Researcher: The target is a type II toxin-antitoxin system VapC family toxin from an Acidimicrobiaceae bacterium.

Target sequence: MKFVDTSWWVAWALPDDARHNDALAMSARLGDGERLLTTSLVVGETWTFLRYRDGHRTAVGFLDEVEDFGSVGKLTVHAVTTEEQPRVWRWLRRHNERPYSSVDATSFEVMRARRLREALTFVLRV

Starting nanobody, numbered sequentially: QVQLVETGGGLVQPGGSLRLSCTASGFSLNSIVQTWYRQAPGKQRELVAVIYIKGGKTNYTDSVRGRFTISRDNTKNMVYLQMNSLKPEDTAVYYCNVGIPASWGQGTQVTVSS

This is the structural model for those sequences.
Amino acid sequence: MKFVDTSWWVAWALPDDARHNDALAMSARLGDGERLLTTSLVVGETWTFLRYRDGHRTAVGFLDEVEDFGSVGKLTVHAVTTEEQPRVWRWLRRHNERPYSSVDATSFEVMRARRLREALTFVLRV
Amino acid sequence: QVQLVETGGGLVQPGGSLRLSCTASGFSLNSIVQTWYRQAPGKQRELVAVIYIKGGKTNYTDSVRGRFTISRDNTKNMVYLQMNSLKPEDTAVYYCNVGIPASWGQGTQVTVSS
């Protein structure tokens, strides 16, 4: 199981993104039966970026992909819980080495709780 | 269940042509990208061609540019790869995909041999 963050979703969805071919190469290396995990915050952040950067058709296409993959059990969208939020906010208060987003901090918490070490990303390094 | 079925492979002579077909079920027609990949013996699976939902834009790996054409028929939920001027280096199993999932079909064998 691999986590998918906004940087990968955006790179994959936009042909003109400098990382687009790398995103396609990463998908080509996914094994049969590989399962993906993302969060509701990553989906929202990706929608907003695609809607403002490219347009409504691409942003709707992204939501359709998320729903299709969810319907066949290939992608899980984790809804952030009330129990997770205090840990995420505590993490954000303690970390100032980079300008972390709340989406990044939530992604780190979800990965930690599920013991995930692998991600489709261009910015999250283990 | 998602099902990807690739057809149209075969044995051809150098300079010949083939048309590959991909049928996808369990996905919407709104997938942002549809792709063809190939895997030669002992090599990693590599991108061949991509078609995008926006404007039907296409892109190709350099080794096939000008020889291969990816296209889509939305009414049949079909993706095609027209392969012209085939070379021995094009010998591989060809796989299609729609969207992100690493659900791989069995692929279709293309063999280019004199």

Modeller: All structures and binding effects here are computed, and none has been measured.

Researcher: The first round is I53->H/K54->Y in CDR2. I53 grazes target R57, and K54 forms a salt bridge with target D54. Is binding lost?

Modeller: No, it's predicted to be preserved, and the starting design remains the parent. H53 finds no steady partner, while Y54 rests against target R57, perhaps offsetting the lost bridge.

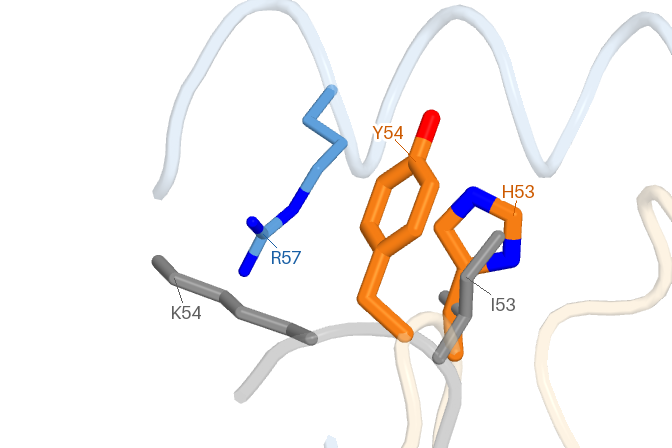
I53->H/K54->Y near target R57, with old side chains gray, new ones orange and target residues blue. Throughout, dashed lines are the polar contacts of just the one model drawn; the discussion ignores those that don't recur across predictions.

Researcher: S28 hydrogen-bonds to target D68, while Y52 lies against target P15 and H20, hydrogen-bonding to the latter. Briefly, what should S28->A/Y52->K do?

Modeller: It's expected to diminish binding, so the parent stays. K52 reaches target D54 but leaves H20, and A28 has no hydroxyl to offer. The new salt bridge apparently can't repay those losses.

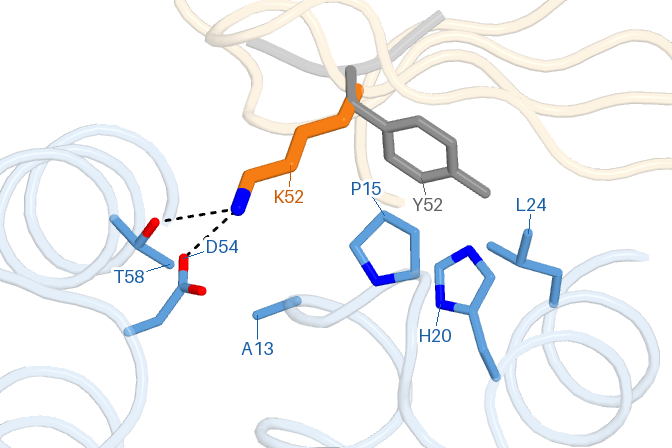
Y52->K among target P15, H20 and D54.

Researcher: In CDR1, I32 contacts target W12, A13, G61 and F62, and V33 contacts W12. Can I order I32->L/V33->F without losing binding?

Modeller: Yes, predicted binding improves, making this the parent. L32 trades target F62 for T58 and adds a backbone hydrogen bond to E65. F33 spans target W12, H20 and L24. Fuller coverage of this largely nonpolar patch may explain the pair's gain.

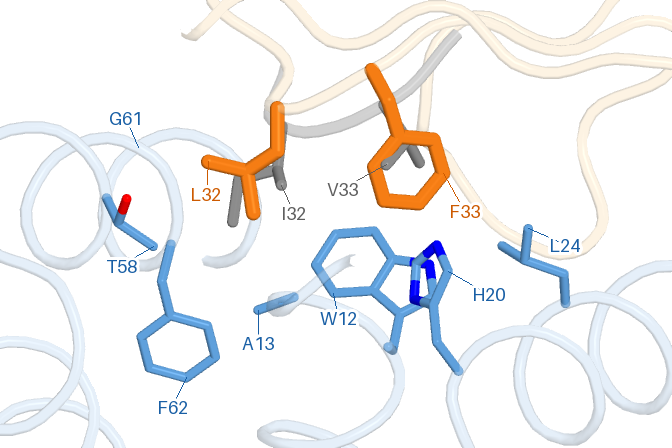
I32->L/V33->F beside target W12, H20 and L24.

Researcher: Y52 still holds target P15 and H20, and P101 in CDR3 sits against target L36 and F69. How does Y52->S/P101->S rank against the parent?

Modeller: The parent is predicted to bind more strongly and stays. S101 hydrogen-bonds to target S27, but S52 loses H20, and framework W104 loses target L30 and D32. The small serines probably sacrifice too much packing.

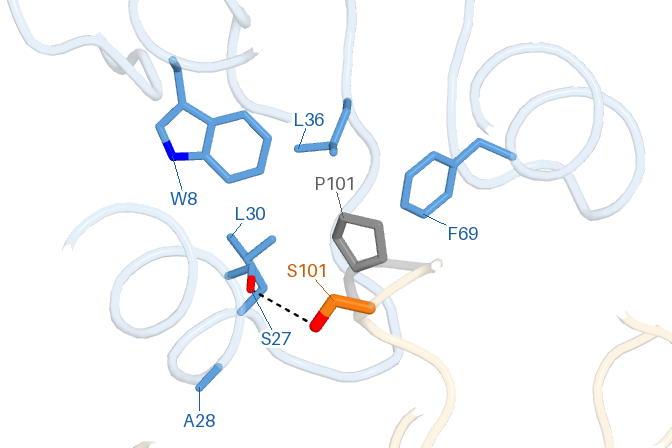
P101->S near target S27, L36 and F69.

Researcher: I100 touches target F69, and A102's backbone hydrogen-bonds to target K74. Does I100->L/A102->T improve recognition?

Modeller: Yes, modelled recognition improves, and both substitutions carry forward. L100 nestles among target W8, W9, W12 and F69, its backbone bonding to E65, while T102 meets F69 and V72. Better burial in this aromatic pocket is a plausible reason.

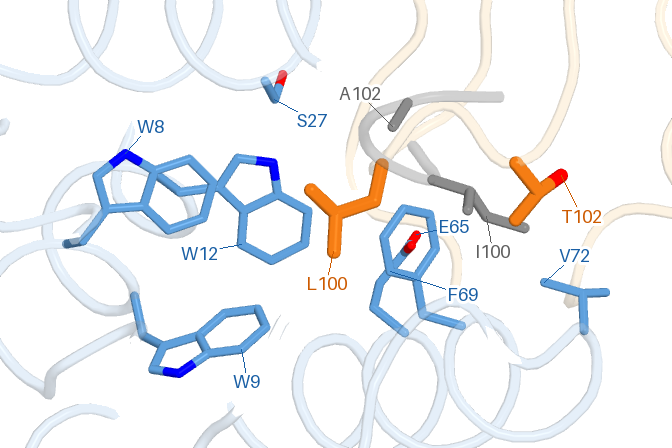
I100->L/A102->T with target W8, W9, W12, F69 and V72.

Researcher: P101 now skims target S27 and F69, with T102 against F69 and V72. Does P101->E/T102->E cost binding?

Modeller: Yes, predicted binding falls sharply, so we keep the parent. The nanobody shifts and neither glutamate finds a steady contact. Two negative charges may be hard to accommodate by this nonpolar surface.

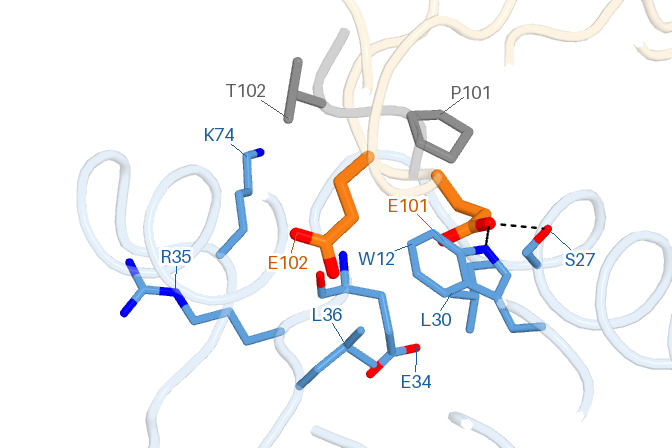
P101->E/T102->E near target E34, L36 and K74.

Researcher: In this parent, Y52 rests on target P15, and P101 makes only those glancing contacts. What's the short answer for Y52->I/P101->T?

Modeller: Expect much weaker binding; the parent stands. I52 still meets target P15 and T101 brushes F69, so the contacts don't explain the drop.

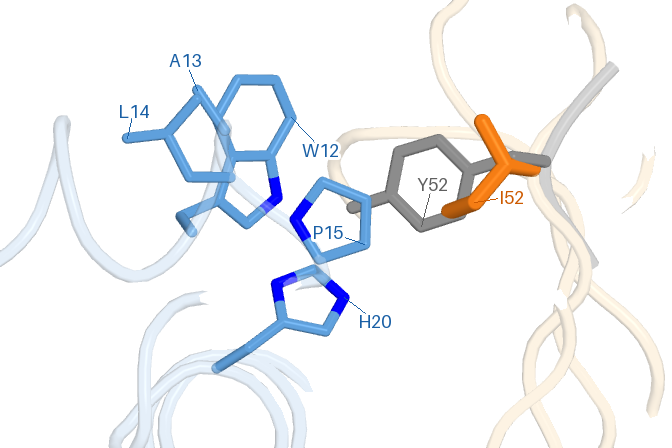
Y52->I near target P15 and H20.

Researcher: N30 touches target V60 and hydrogen-bonds to D64, while I53 and P101 barely reach the target. Is N30->R/I53->T/P101->N safe to order?

Modeller: Yes, the model expects better binding, and this becomes the parent. R30 forms salt bridges with target D64, E67 and D68, N101 settles against F69, and T53 stays peripheral. Arginine suits that acidic helix face, though its contribution isn't isolated.

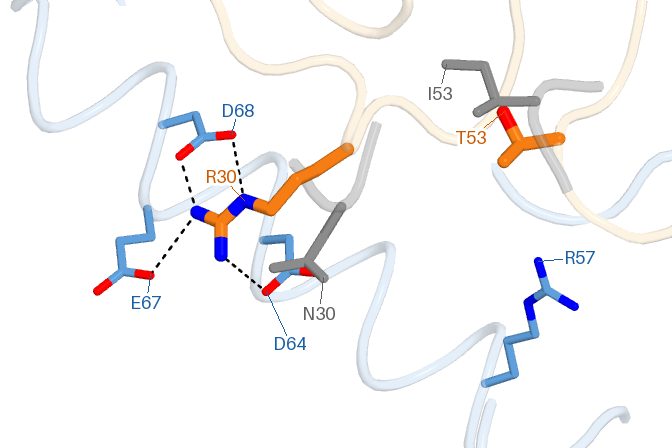
N30->R/I53->T with target R57, D64, E67 and D68.

Researcher: S28 only grazes target D68, as T53 does target R57. Which binds more strongly, S28->I/T53->S or the parent?

Modeller: Neither; they look equivalent in prediction, so the parent stays. S53's backbone bonds to target R57, and I28 remains marginal. Both side chains seem to matter little here.

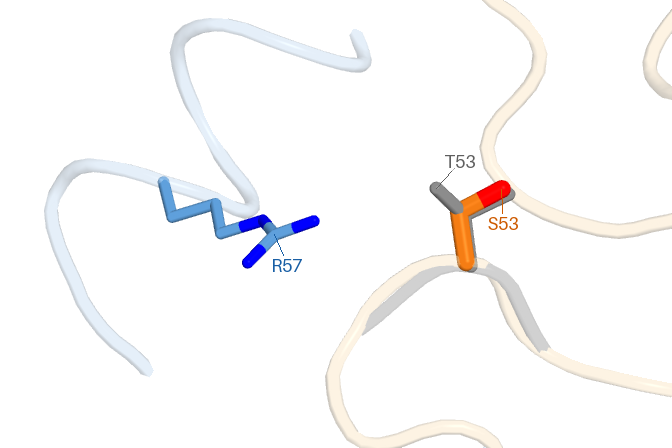
T53->S beside target R57.

Researcher: N59 brushes target N21, and L100 fills the pocket of target W8, W9, W12, L36 and F69. Does N59->T/L100->T improve recognition?

Modeller: No, predicted recognition worsens, and the parent remains. T59 has no steady contact. T100 keeps the backbone bond to target E65 but loses W8 and L36, suggesting threonine is too small and polar for the pocket.

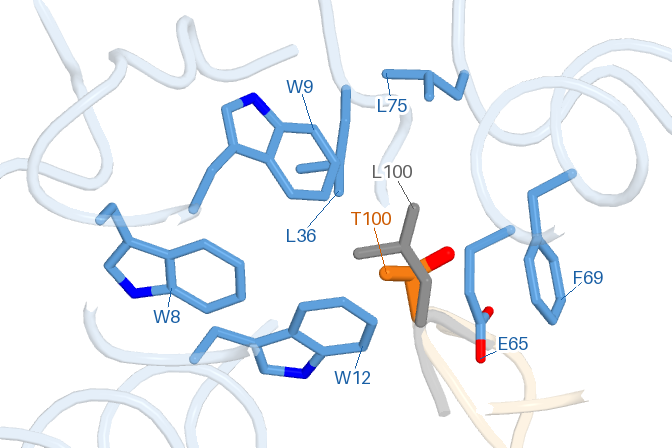
L100->T among target W8, W9, W12, L36 and F69.

Researcher: F33 covers target W12 and L24, G99 skims target W12 and E65, and L100 occupies the pocket. Is binding lost with F33->H/G99->R/L100->I?

Modeller: Yes, modelled binding declines steeply, so none carries forward. H33 hydrogen-bonds to target W12, I100 stays in the pocket, and R99 lies against target D68. Binder L32 loses its bond to target E65. Crowding by arginine is one possible cause.

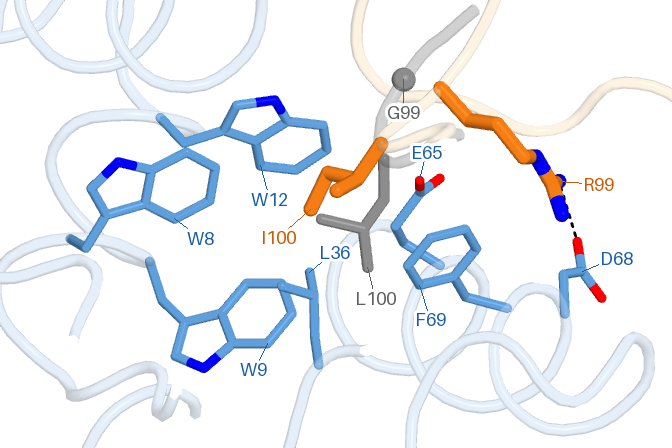
G99->R/L100->I near target W12, E65, D68 and F69.

Researcher: With S28 barely on target D68 and F33 on target W12 and L24, what do you expect from S28->I/F33->H?

Modeller: Essentially no predicted effect, and the parent stays. I28 has no steady partner, while H33 exchanges target L24 for hydrogen bonds to W12. Histidine seems tolerated, which points to G99->R, or the combination, for the previous drop.

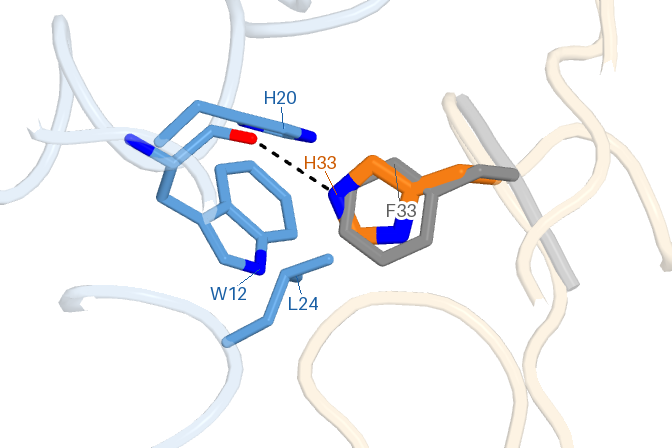
F33->H beside target W12, H20 and L24.

Researcher: F27 leans on target D68, and Y52 contacts target P15 and hydrogen-bonds to H20. Can I order F27->K/Y52->H without worry?

Modeller: Yes, predicted binding holds steady, though we keep the parent. K27 reaches target S71 and V72. H52 reproduces tyrosine's contacts, suggesting that a ring able to hydrogen-bond is what suits this site.

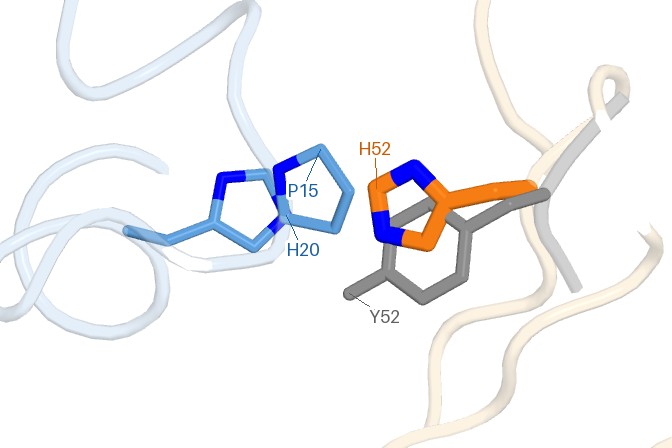
Y52->H with target P15 and H20.

Researcher: G99 lies just beside target W12 and E65, and N101 against target F69. Where does G99->P/N101->R rank?

Modeller: Far below the parent in predicted binding, so it's dropped. P99 touches target W12 and R101's backbone bonds to K74, but binder L100 loses its bond to target E65. Proline may distort the loop.

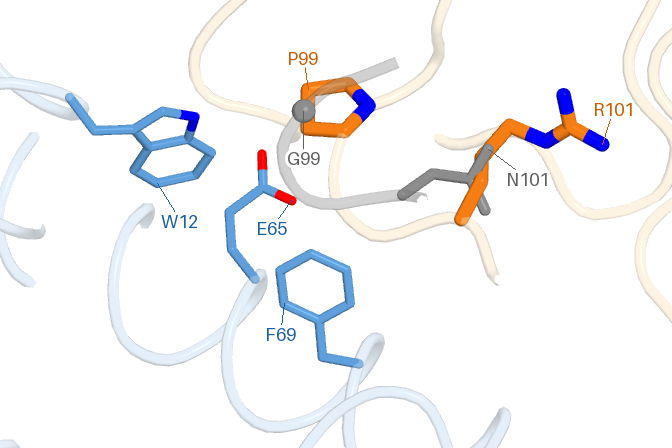
G99->P/N101->R near target W12, E65 and F69.

Researcher: L32 contacts target W12, A13 and G61, L100 the pocket, and N101 target F69. Does L32->I/L100->V/N101->E improve recognition?

Modeller: No, predicted recognition is unaffected, and the parent stays. I32 and V100 retain most of the packing and both backbone bonds to target E65, while E101 pairs with target K74. Similar aliphatic residues seem acceptable, and glutamate at 101 isn't necessarily harmful.

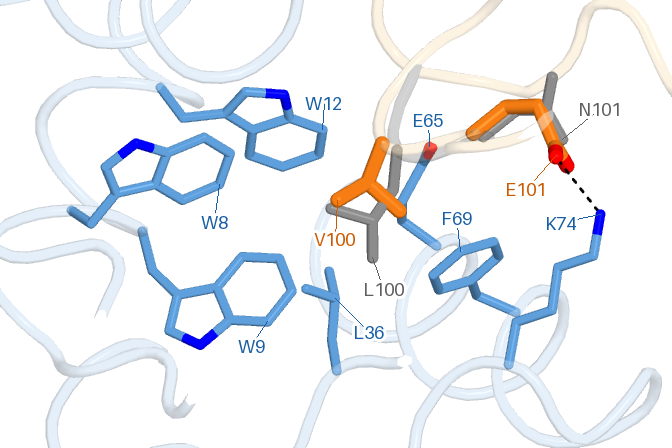
L100->V/N101->E with target W12, F69 and K74.

Researcher: G99->T/L100->T/N101->R replaces the glycine by target E65, the pocket leucine and the asparagine on target F69. Is binding lost?

Modeller: Yes, computed binding declines, leaving the parent in place. T99 hydrogen-bonds to target E65 and R101's backbone to K74, but T100 moves out to V72. Vacating the pocket probably outweighs those bonds.

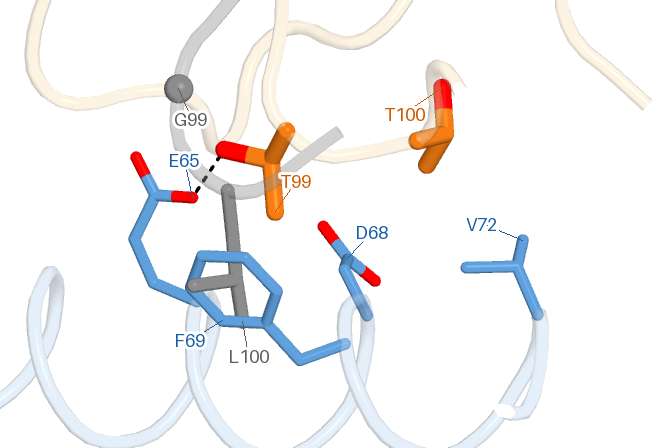
G99->T/L100->T near target E65, D68, F69 and V72.

Researcher: G55 and G56 in CDR2 have no steady target contact. In brief, what does G55->D/G56->D do?

Modeller: It's expected to enhance binding and becomes the parent. Neither aspartate holds a target residue, so the contacts leave the gain unexplained.

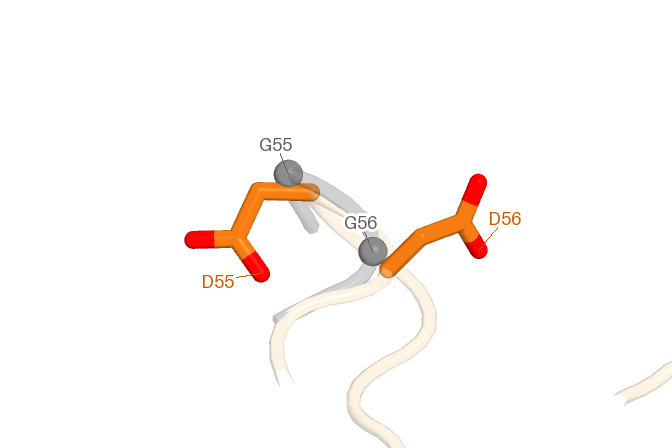
G55->D/G56->D, with no target residue close enough to draw.

Researcher: F27 now has no steady partner, S28 grazes target D68, and Y52 holds target P15 and H20. Can I safely order F27->R/S28->I/Y52->N?

Modeller: No, predicted binding drops heavily, so the parent stays. R27 reaches target S71 and V72, and I28 nothing steadily. N52 loses target H20, and binder T102 and W104 shed contacts too. Since I28 and a positive charge at 27 were tolerated earlier, I suspect the missing ring.

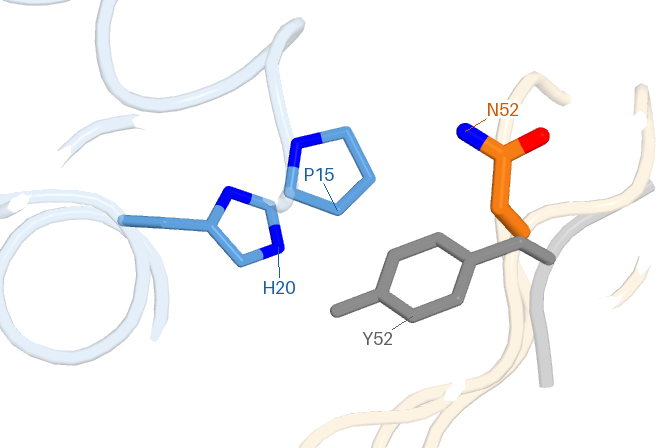
Y52->N near target P15 and H20.

Researcher: Which design is best overall?

Modeller: The parent that gained G55->D/G56->D, with a confidently modelled interface and far better predicted binding than the start.

Final sequence: QVQLVETGGGLVQPGGSLRLSCTASGFSLRSLFQTWYRQAPGKQRELVAVIYTKDDKTNYTDSVRGRFTISRDNTKNMVYLQMNSLKPEDTAVYYCNVGLNTSWGQGTQVTVSS

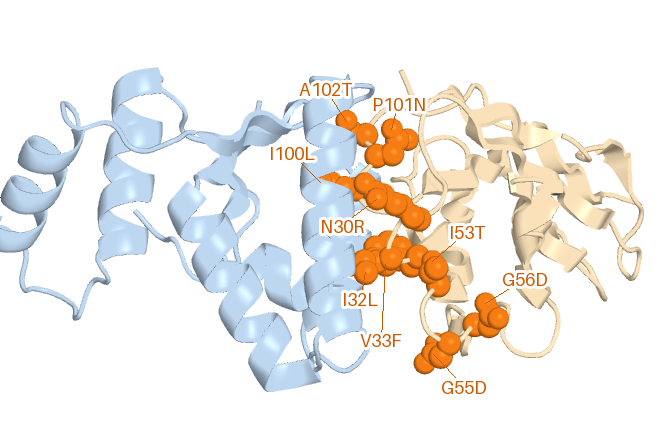
The final complex, with the target pale blue, the binder pale orange and side chains that differ from the start as orange spheres.

Researcher: What does this target want from a binder?

Modeller: The predictions favor an aliphatic residue at binder position 100, among target W8, W9, W12 and F69, and another at 32, against target W12 and A13. Both make backbone bonds to target E65. They also favor phenylalanine or histidine at 33, tyrosine or histidine at 52 facing target P15 and H20, and arginine at 30 for target D64, E67 and D68. Framework Y37, R45, L47 and W104 cover the target's L24 to D32 stretch, and the aspartates at 55 and 56 help for unclear reasons.

Substitutions came in groups, so individual roles are inferred. Still, the predictions argue against replacing binder G99, removing the ring at 52, putting threonine at 100 or arginine at 101, and pairing glutamates at 101 and 102.